# Fitting an antibody to a greasy, acid-edged patch on an endonuclease

How do you grip a surface that is oily in the middle and charged around the edges? This site on a Sphingomonadaceae endonuclease mixes leucine, methionine and phenylalanine side chains with loops rich in aspartate and proline. A binder has to cover the nonpolar parts without stranding charged groups away from water.

The target sequence: MDRQPCVYILASDRNGTIYIGVTSDLMGRLYQHRSGDIPGFTSRHGVTRLVRFELFSEMLDAIAREKQLKNWRRDWKLNLVEQDNPMWDDLAMALGFDPPEPR

The starting antibody Fv: VH: EVQLLESGGGLVQPGGSLRLSCAASGFPFSIGSMNWVRQAPGKGLEWVSSISSSGGRTYYADSVKGRFTISRDNSKNTLYLQMNSLRAEDTAVYYCAGFDLKSFNAVWGQGTTVTVSS VL: DIQMTQSPSSLSASVGDRVTITCRSSQRVSPALNWYQQKPGKAPKLLIFVANNLASGVPSRFRGSGSETDFTLTISGLQPEDSATYYCQQAYSFPKTFGGGTKVEIK

The two are predicted to dock like this:
Amino acid sequence: MDRQPCVYILASDRNGTIYIGVTSDLMGRLYQHRSGDIPGFTSRHGVTRLVRFELFSEMLDAIAREKQLKNWRRDWKLNLVEQDNPMWDDLAMALGFDPPEPR
Amino acid sequence: EVQLLESGGGLVQPGGSLRLSCAASGFPFSIGSMNWVRQAPGKGLEWVSSISSSGGRTYYADSVKGRFTISRDNSKNTLYLQMNSLRAEDTAVYYCAGFDLKSFNAVWGQGTTVTVSS
Amino acid sequence: DIQMTQSPSSLSASVGDRVTITCRSSQRVSPALNWYQQKPGKAPKLLIFVANNLASGVPSRFRGSGSETDFTLTISGLQPEDSATYYCQQAYSFPKTFGGGTKVEIK
């Protein structure tokens, strides 16, 4: 089975509420976050825009990175996102996922 | 095995119509958006149309807007392109393409050739 | 529409060379930029997605870099099988425009 460990960051809006997660199946996880069918923080707060992802060879490395990022100050997290994505654009469409619905 | 197979190309006169099909297998067709991309003889790639996973939203290049209609049938894992009012400049190889998010890789068909000539 | 300008339009290089292809957009598309390789008579193959991520099965000699409007595909240690035409594509907004292509030939 082709699995791709990754850390991802979701946002509600530019400079908005952020969520950091880790998964080996980004496609399924994004669907869950964006559908609202599964209860959780991101669905309750509209935190569905994929603003960053980092790919890893090993799940343990992805988990360590997620823990590291969760301990960072907010301004360090914002700088990380803006390093490659200064306008906080939703990356999901570039990955073949549907564009987010207008709010 | 991940595969996209186009069909429906052929020779048609200007003003004619053709319907292209793209059969998908081996990846989760119904979850992702799908695309048609064309390539005229000796030329580069041109994006033609996209359709959302549910089929509810469609997008077209200006050159085909009003003449072409993209659709999909998720129960049959098939993408379609209805091409009306065909013109000589529509002559190209037409590819269907998608992204397989399990493998983080694109999936392209082999293409089907449309020739619009008097 | 976002115009994608690719340069050079063609180049010729030797096995082992470092080759650089550039892609410039008429407006910001960072980071939604993909690179494709196409060999004659074949469908395009994804090399790089979202500016700098290597697609599955693509050799590590391929590297994507750049941001905002200026993007680069680099081939370090060119191989005979890299003879192809390379296209960039922005996936930021519709229409998802392609660059004009860069034909790479091996001496």
């Amino acid at each position: 089975m082709d699995r791709q460990p990754c850390v991802y960051i979701l946002a509600s809006d530019r400079n908005g509420t952020i969520y950091i997660g880790v998964t080996s199946d980004l496609m399924g996880r994004l669907y869950q976050h964006r559908s609202g069918d599964i209860p959780g923080f991101t669905s309750r707060h509209g935190v569905t825009r994929l603003v960053r992802f980092e790919l890893f060879s090993e799940m343990l490395d992805a988990i360590a990175r997620e823990k590291q990022l969760k301990n960072w100050r907010r301004d360090w997290k914002l700088n990380l996102v803006e390093q490659d994505n200064p306008m906080w654009d939703d990356l999901a469409m570039a990955l073949g996922f549907d564009p987010p619905e207008p709010r | 095995e991940v595969q996209l197979l186009e069909s429906g190309g052929g020779l048609v006169q200007p003003g004619g119509s053709l319907r292209l099909s793209c059969a998908a297998s081996g990846f989760p067709f119904s979850i992702g958006s799908m695309n048609w991309v064309r390539q005229a003889p000796g030329k580069g790639l041109e994006w033609v149309s996209s359709i959302s996973s549910s089929g509810g939203r469609t997008y077209y290049a200006d050159s085909v807007k009003g003449r072409f209609t993209i659709s999909r049938d998720n129960s049959k894992n098939t993408l379609y392109l209805q091409m009306n009012s065909l013109r000589a400049e529509d002559t190209a190889v037409y590819y269907c393409a998608g992204f397989d998010l399990k493998s983080f890789n694109a999936v392209w068909g082999q293409g089907t050739t449309v020739t619009v000539s008097s | 529409d976002i115009q994608m300008t690719q340069s050079p339009s063609s180049l010729s290089a030797s096995v082992g060379d470092r080759v650089t292809i550039t892609c410039r957009s008429s407006q910001r598309v960072s980071p939604a930029l993909n690179w494709y390789q196409q060999k004659p008579g074949k469908a395009p193959k994804l090399l790089i997605f979202v500016a700098n991520n290597l697609a599955s099965g693509v050799p590590s000699r391929f590297r994507g870099s750049g941001s905002e409007t200026d993007f680069t595909l680099t081939i370090s240690g060119l191989q005979p099988e890299d003879s192809a035409t390379y296209y960039c594509q922005q996936a930021y907004s519709f229409p998802k425009t392609f660059g004009g292509g860069t034909k790479v030939e091996i001496k």

Numbering runs sequentially along each chain, without antibody-specific conventions. All structures and binding effects here are predictions, and they may be mistaken.

At the start, heavy Phe99, heavy Leu101, light Phe49 and light Val50 gather around target Leu95. Heavy Ser33 hydrogen-bonds to the backbone of target Gly96, and light Arg28 forms a salt bridge with target Asp89. Each round mutates the best design so far and is judged against it.

## Round 1: heavy F99L and F104V

What happens when two CDR-H3 rings become smaller aliphatic groups?

Result: Computed binding goes down. Heavy Leu99 keeps target Leu95 and adds Met27, Gly96 and Phe97. Heavy Val104, however, only grazes target Gln4 and Met27, whereas phenylalanine rested against Gln4, Leu26 and Leu55. That lost cover may be the cost, though either mutation could be responsible.

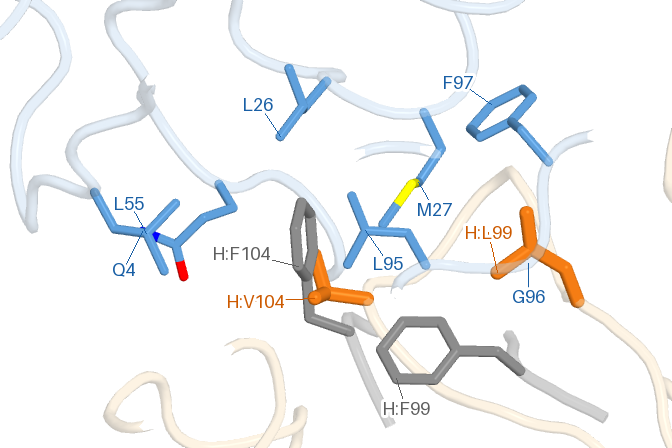
Heavy F99L and F104V near target Leu26, Met27, Leu55 and Leu95, with old side chains gray, new ones orange and target residues blue. Throughout, dashed lines are the polar contacts of just the one model drawn; the text goes by what most predictions agree on, which may be fewer bonds.

## Round 2: heavy S103T and F104P

How does CDR-H3 respond to a threonine and a proline?

Result: Predicted affinity rises, and both mutations stay. Heavy Pro104 keeps only target Leu55 of the phenylalanine's partners, and heavy 103 trades a faint touch on target Asp2 for one on Gln4. Nearby, heavy Leu101 gains target Leu26 and heavy Lys102 gains target Asp25. Proline restricts the backbone and may position those neighbours, but threonine could contribute too.

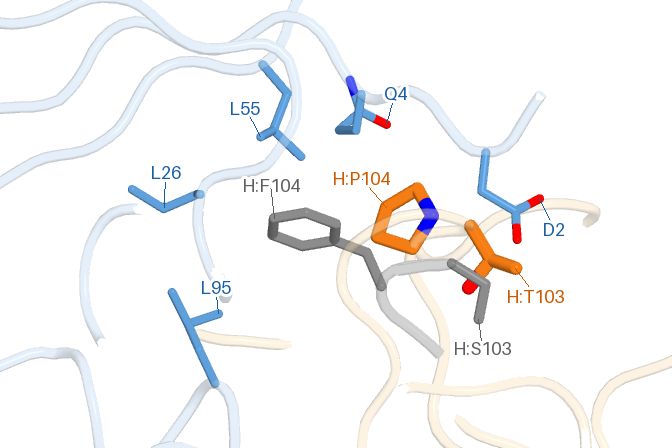
Heavy F104P and S103T with target Asp2, Gln4, Leu26 and Leu55.

## Round 3: heavy S33N and S54R, light A91F

What comes of larger residues in CDR-H1, CDR-H2 and CDR-L3?

Result: The variant underperforms badly in silico. No reliable complex emerges. Previously, heavy Ser33 bonded to target Gly96, light Ala91 sat against target Ala94, and heavy Ser54 had no lasting partner. Crowding is plausible, but the culprit is unknown.

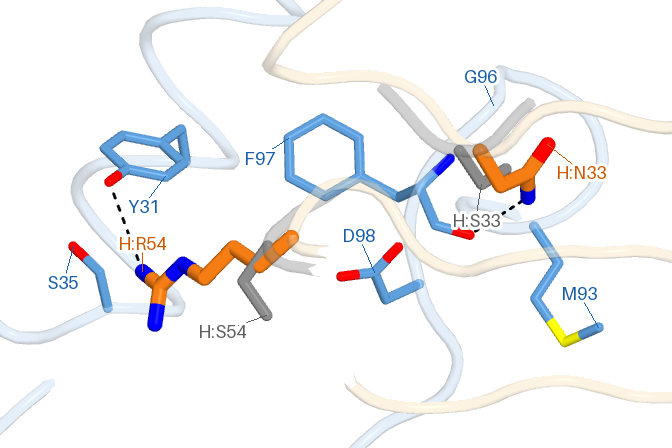
Heavy S33N and S54R near target Gly96, Phe97 and Asp98.

## Round 4: heavy L101I and P104S

What if CDR-H3 takes an isoleucine and a serine?

Result: Computed binding goes down sharply. Heavy 101 moves from target Leu26 and Leu95 to Met27 and Phe97, and heavy 104 from target Leu55 to Met27. Heavy Lys102 loses target Asp2 and Asp25, while heavy Ile31 loses target Met27. The loop appears to settle differently, perhaps because serine lacks proline's constraint.

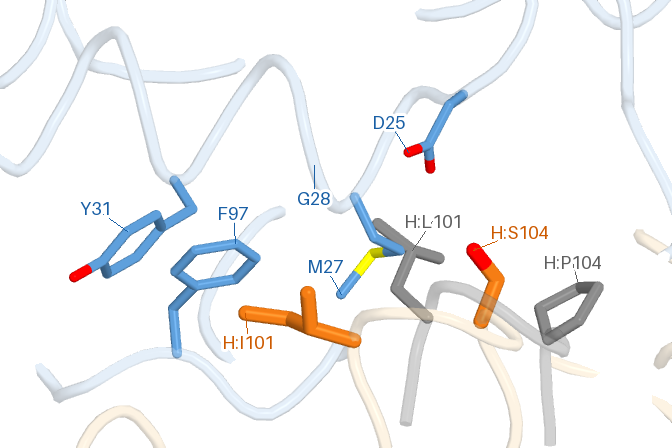
Heavy L101I and P104S near target Asp25, Met27 and Phe97, with the old binder laid onto the new pose.

## Round 5: light N53F and Y92S

What does adding a ring to CDR-L2 while removing one from CDR-L3 do?

Result: Predicted affinity falls. Light Phe53 keeps the asparagine's contact with target Phe53 and adds Leu55. Light Tyr92 both leaned on and hydrogen-bonded to target Asp89, but serine merely brushes target Met93. That loss may outweigh the added nonpolar contact.

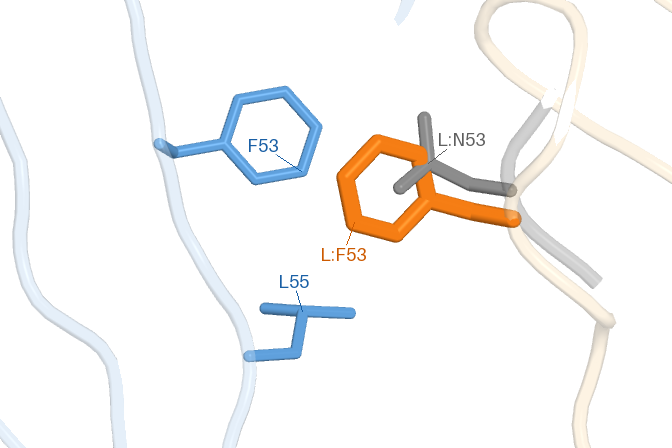
Light N53F beside target Phe53 and Leu55.

## Round 6: heavy P28I and T103N

How do an isoleucine in CDR-H1 and an asparagine in CDR-H3 fare?

Result: The pair underperforms in silico. Heavy 28 has no steady partner either way, and heavy 103 shifts its slight touch from target Gln4 to Asp2. Heavy Pro104 gains target Gln4, but heavy Leu101 loses target Leu26 and heavy Lys102 loses target Asp2 and Asp25. The effect seems indirect, through loop shape.

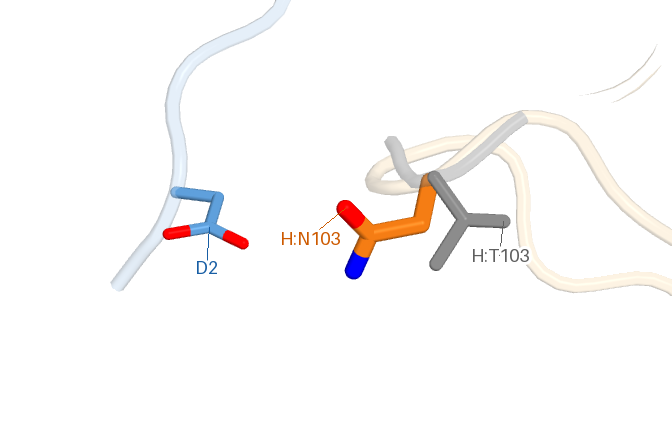
Heavy T103N beside target Asp2.

## Round 7: heavy F99Y

What difference does one hydroxyl make at the base of CDR-H3?

Result: Predicted affinity falls steeply. Heavy Phe99 lay against target Leu95, but with tyrosine the antibody cannot be placed with confidence. The hydroxyl may lack room or a hydrogen-bond partner in these nonpolar surroundings.

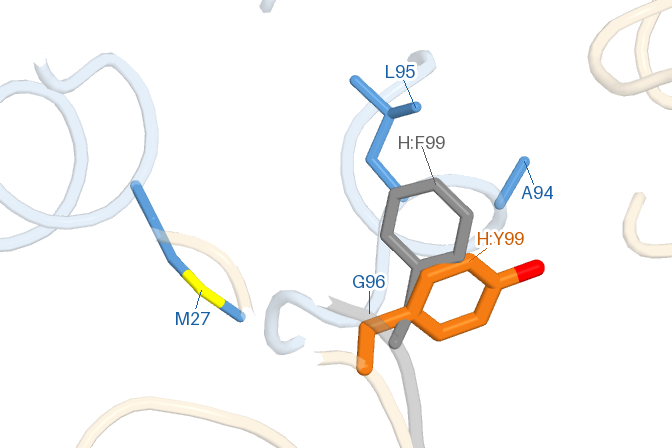
Heavy F99Y laid onto the earlier design's pose, near target Met27, Ala94, Leu95 and Gly96.

## Round 8: light Y92W

How does tryptophan compare with tyrosine in CDR-L3?

Result: Computed binding goes down a long way. Light Trp92 still leans on target Asp89, but the hydrogen bond is gone. Serine lost it too, which suggests that this carboxylate favors a hydroxyl held at tyrosine's reach.

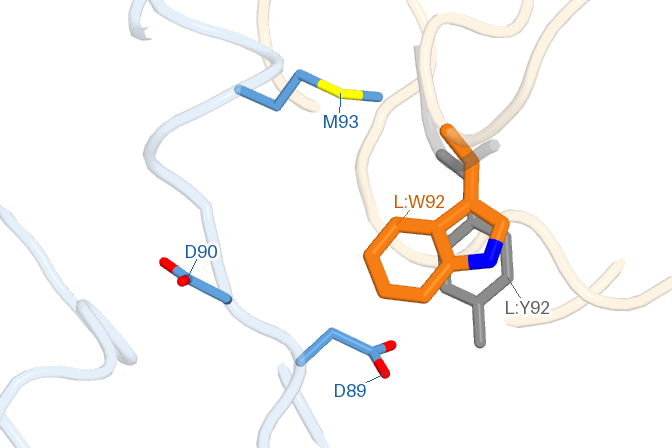
Light Y92W with target Asp89, Asp90 and Met93.

## Round 9: light R28G and F49R

What if an arginine leaves CDR-L1 and another enters the framework?

Result: The variant underperforms heavily in silico, and its binding pose is uncertain. Glycine cannot replace light Arg28's salt bridge to target Asp89 or its contact with Met87. Light Arg49 brings a charge where phenylalanine met target Phe53 and Leu95. Either change could be costly.

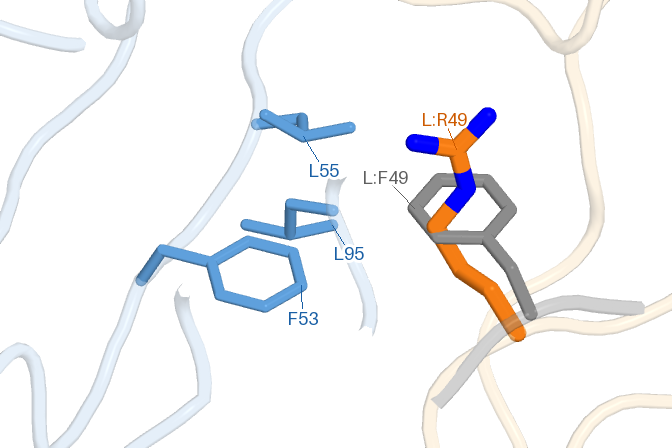
Light F49R laid onto the earlier design's pose, near target Phe53, Leu55 and Leu95.

## Round 10: heavy P104T

What does threonine do in place of the CDR-H3 proline?

Result: Predicted affinity falls markedly. Heavy 104 leaves target Leu55 for Met27, and heavy Lys102 loses target Asp25, echoing the serine variant. This lone mutation supports the idea that proline holds the loop in a useful shape.

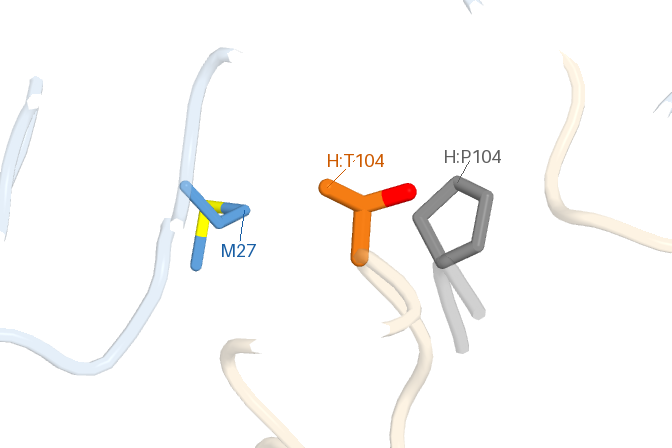
Heavy P104T near target Met27, with the old binder laid onto the new pose.

## Round 11: light K96Q

Does removing a positive charge from CDR-L3 matter?

Result: Computed binding is essentially unchanged, so lysine stays. Light Lys96 rests on target Met93, while glutamine only skims it. The charge seems to contribute little beside this nonpolar partner.

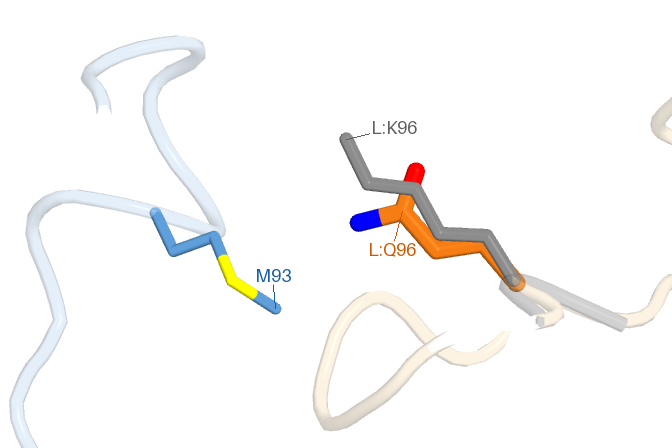
Light K96Q beside target Met93.

## Round 12: light P31I

What happens when a CDR-L1 proline becomes isoleucine?

Result: The variant outperforms the best design so far in silico and replaces it. Light Ile31 keeps target Leu91 and adds Asp84, while light Ser30 gains packing and a hydrogen bond with target Asp89. A longer nonpolar side chain suits leucine, and a freer backbone may let the serine reach its partner.

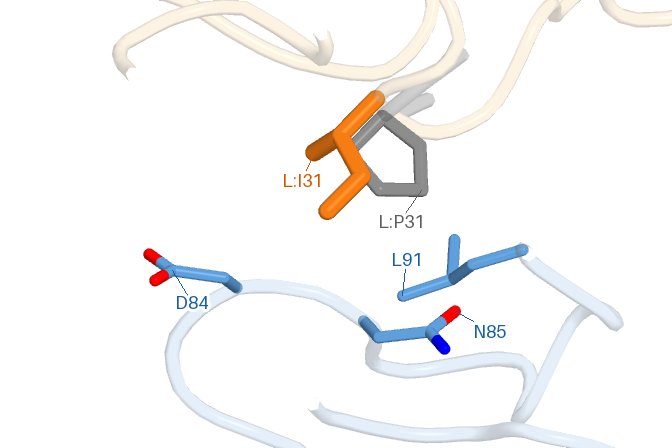
Light P31I with target Asp84, Asn85 and Leu91.

## Round 13: heavy F99D

How does an acid fare at the base of CDR-H3?

Result: Computed binding goes down drastically, and no dependable pose remains. Aspartate removes the ring that met target Leu95, and burying a carboxylate there would probably cost it favorable contact with water.

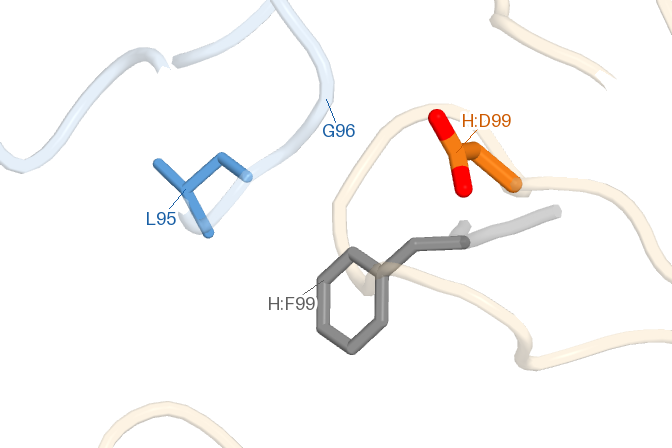
Heavy F99D near target Leu95 and Gly96.

## Round 14: heavy I31Y, light N53S and S93Y

What do tyrosines in CDR-H1 and CDR-L3 do alongside a serine in CDR-L2?

Result: Predicted affinity falls by a wide margin. Heavy Tyr31 keeps target Met27 and adds Gly28, but light Ser53 loosens its hold on target Phe53. Light 93 still hardly reaches target Met93. Light Phe49, Val50 and Ala91 lose target Leu55, Leu95 and Ala94 respectively, suggesting that the light chain sits less snugly.

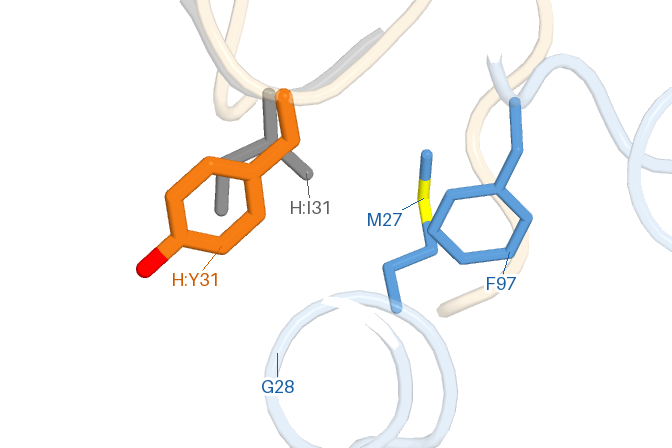
Heavy I31Y with target Met27, Gly28 and Phe97.

## Round 15: light A91L

What follows when a CDR-L3 alanine grows into leucine?

Result: Computed binding goes up, and the mutation is kept. Light 91 meets target Ala94 before and after, so the contacts alone do not explain the gain. Leucine may fill spare room beside that small side chain. Phenylalanine fared poorly here in round 3, though alongside other mutations.

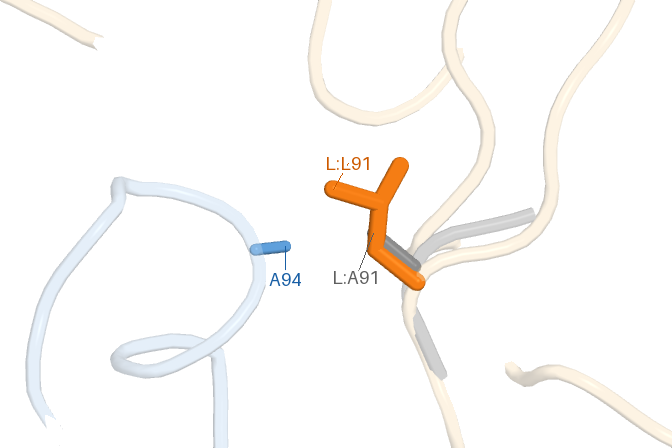
Light A91L beside target Ala94.

## Round 16: heavy F99N and L101Y, light S30N

How do more polar residues in CDR-H3 combine with an asparagine in CDR-L1?

Result: The trio underperforms severely in silico. Heavy 99 leaves target Leu95 for Met27 and Gly96, and heavy 101 leaves target Leu26 and Leu55 for Gly28. Heavy Ile31 also slips from target Met27 to Tyr31. Light Asn30 preserves the serine's hydrogen bonds to target Asn85 and Asp89, so the lost CDR-H3 packing is the likelier cause.

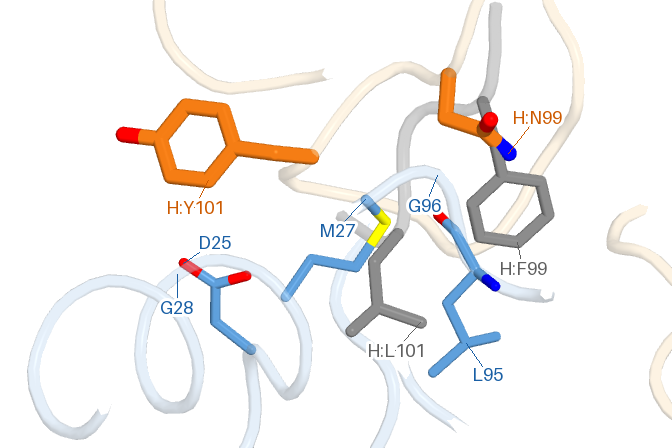
Heavy L101Y and F99N near target Met27, Gly28, Leu95 and Gly96, with the old binder laid onto the new pose.

## Round 17: light V50F

What does a larger nonpolar side chain do in CDR-L2?

Result: Predicted affinity falls substantially. Light Phe50 keeps target Phe53, Ala94 and Leu95 and adds Leu91. Across the interface, though, heavy Ser33 loses its bond to target Gly96's backbone, and heavy Arg57 loses those to target Pro99 and Pro100. The ring may act as a wedge, tilting the heavy chain away.

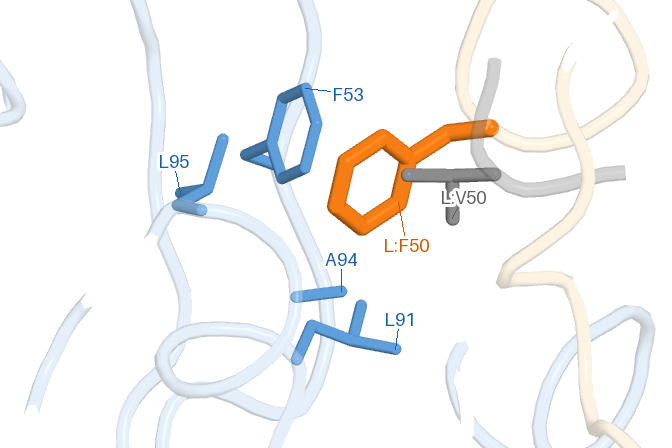
Light V50F among target Phe53, Leu91, Ala94 and Leu95.

## Round 18: heavy S53R and L101M, light K96F

What comes of arginine in CDR-H2, methionine in CDR-H3 and phenylalanine in CDR-L3?

Result: Predicted affinity rises, and all three stay. Heavy Met101 keeps target Leu26 and Leu55 and adds Met27, Phe53 and Leu95, plausibly because its flexible chain follows the uneven surface. Light Phe96 lies against target Met93, which lysine by now only grazed. Heavy Arg53 keeps the backbone bond to target Asp98 but loses serine's side-chain bond. Heavy Ile31 gives up target Met27, and light Val50 gives up target Ala94. No mutation can be credited alone.

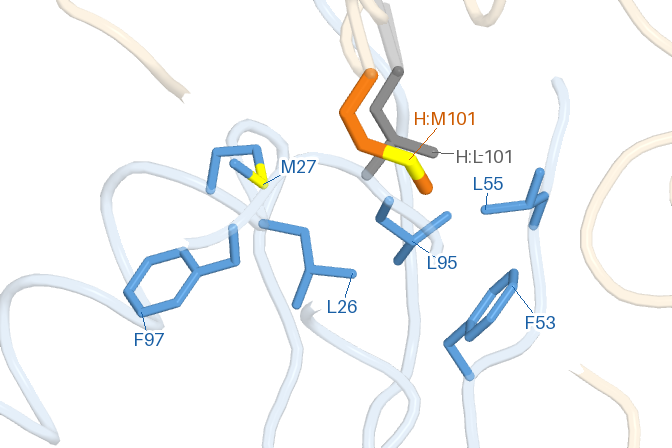
Heavy L101M among target Leu26, Met27, Phe53, Leu55 and Leu95.

## The final design

The best design overall carries heavy S53R, L101M, S103T and F104P with light P31I, A91L and K96F. Its predicted affinity is far above the starting antibody's, and its interface is modelled with confidence.

Its sequence: VH: EVQLLESGGGLVQPGGSLRLSCAASGFPFSIGSMNWVRQAPGKGLEWVSSISRSGGRTYYADSVKGRFTISRDNSKNTLYLQMNSLRAEDTAVYYCAGFDMKTPNAVWGQGTTVTVSS VL: DIQMTQSPSSLSASVGDRVTITCRSSQRVSIALNWYQQKPGKAPKLLIFVANNLASGVPSRFRGSGSETDFTLTISGLQPEDSATYYCQQLYSFPFTFGGGTKVEIK

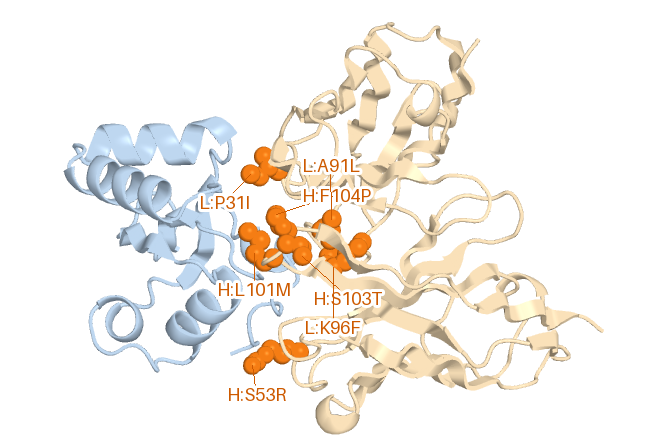
The final complex, with the target pale blue, the binder pale orange and side chains that differ from the start as orange spheres.

## What this target wants

The predictions favor well-fitted nonpolar cover over target Leu95, Phe53, Leu55 and Leu26. Heavy Phe99 and Met101 supply it with light Phe49 and Val50, while heavy Pro104 appears to shape CDR-H3. Beside this core, they favor light Ile31 against target Leu91 and light Leu91 against target Ala94. Light Phe94 and Phe96 cover target Met93, although neither is tested alone.

At the rim, the favored design offers positive charges and hydrogen-bond donors. Light Arg28, Ser30 and Tyr92 surround target Asp89, heavy Lys102 pairs with target Asp25, and heavy Ser33 and Arg57 hold the target backbone at Gly96 and Pro100.

The predictions argue against polar groups at heavy 99, serine or threonine at heavy 104, a bulky ring at light 50 and replacing the tyrosine at light 92. Extra contact tends to be favored only when the surrounding loops keep their grip.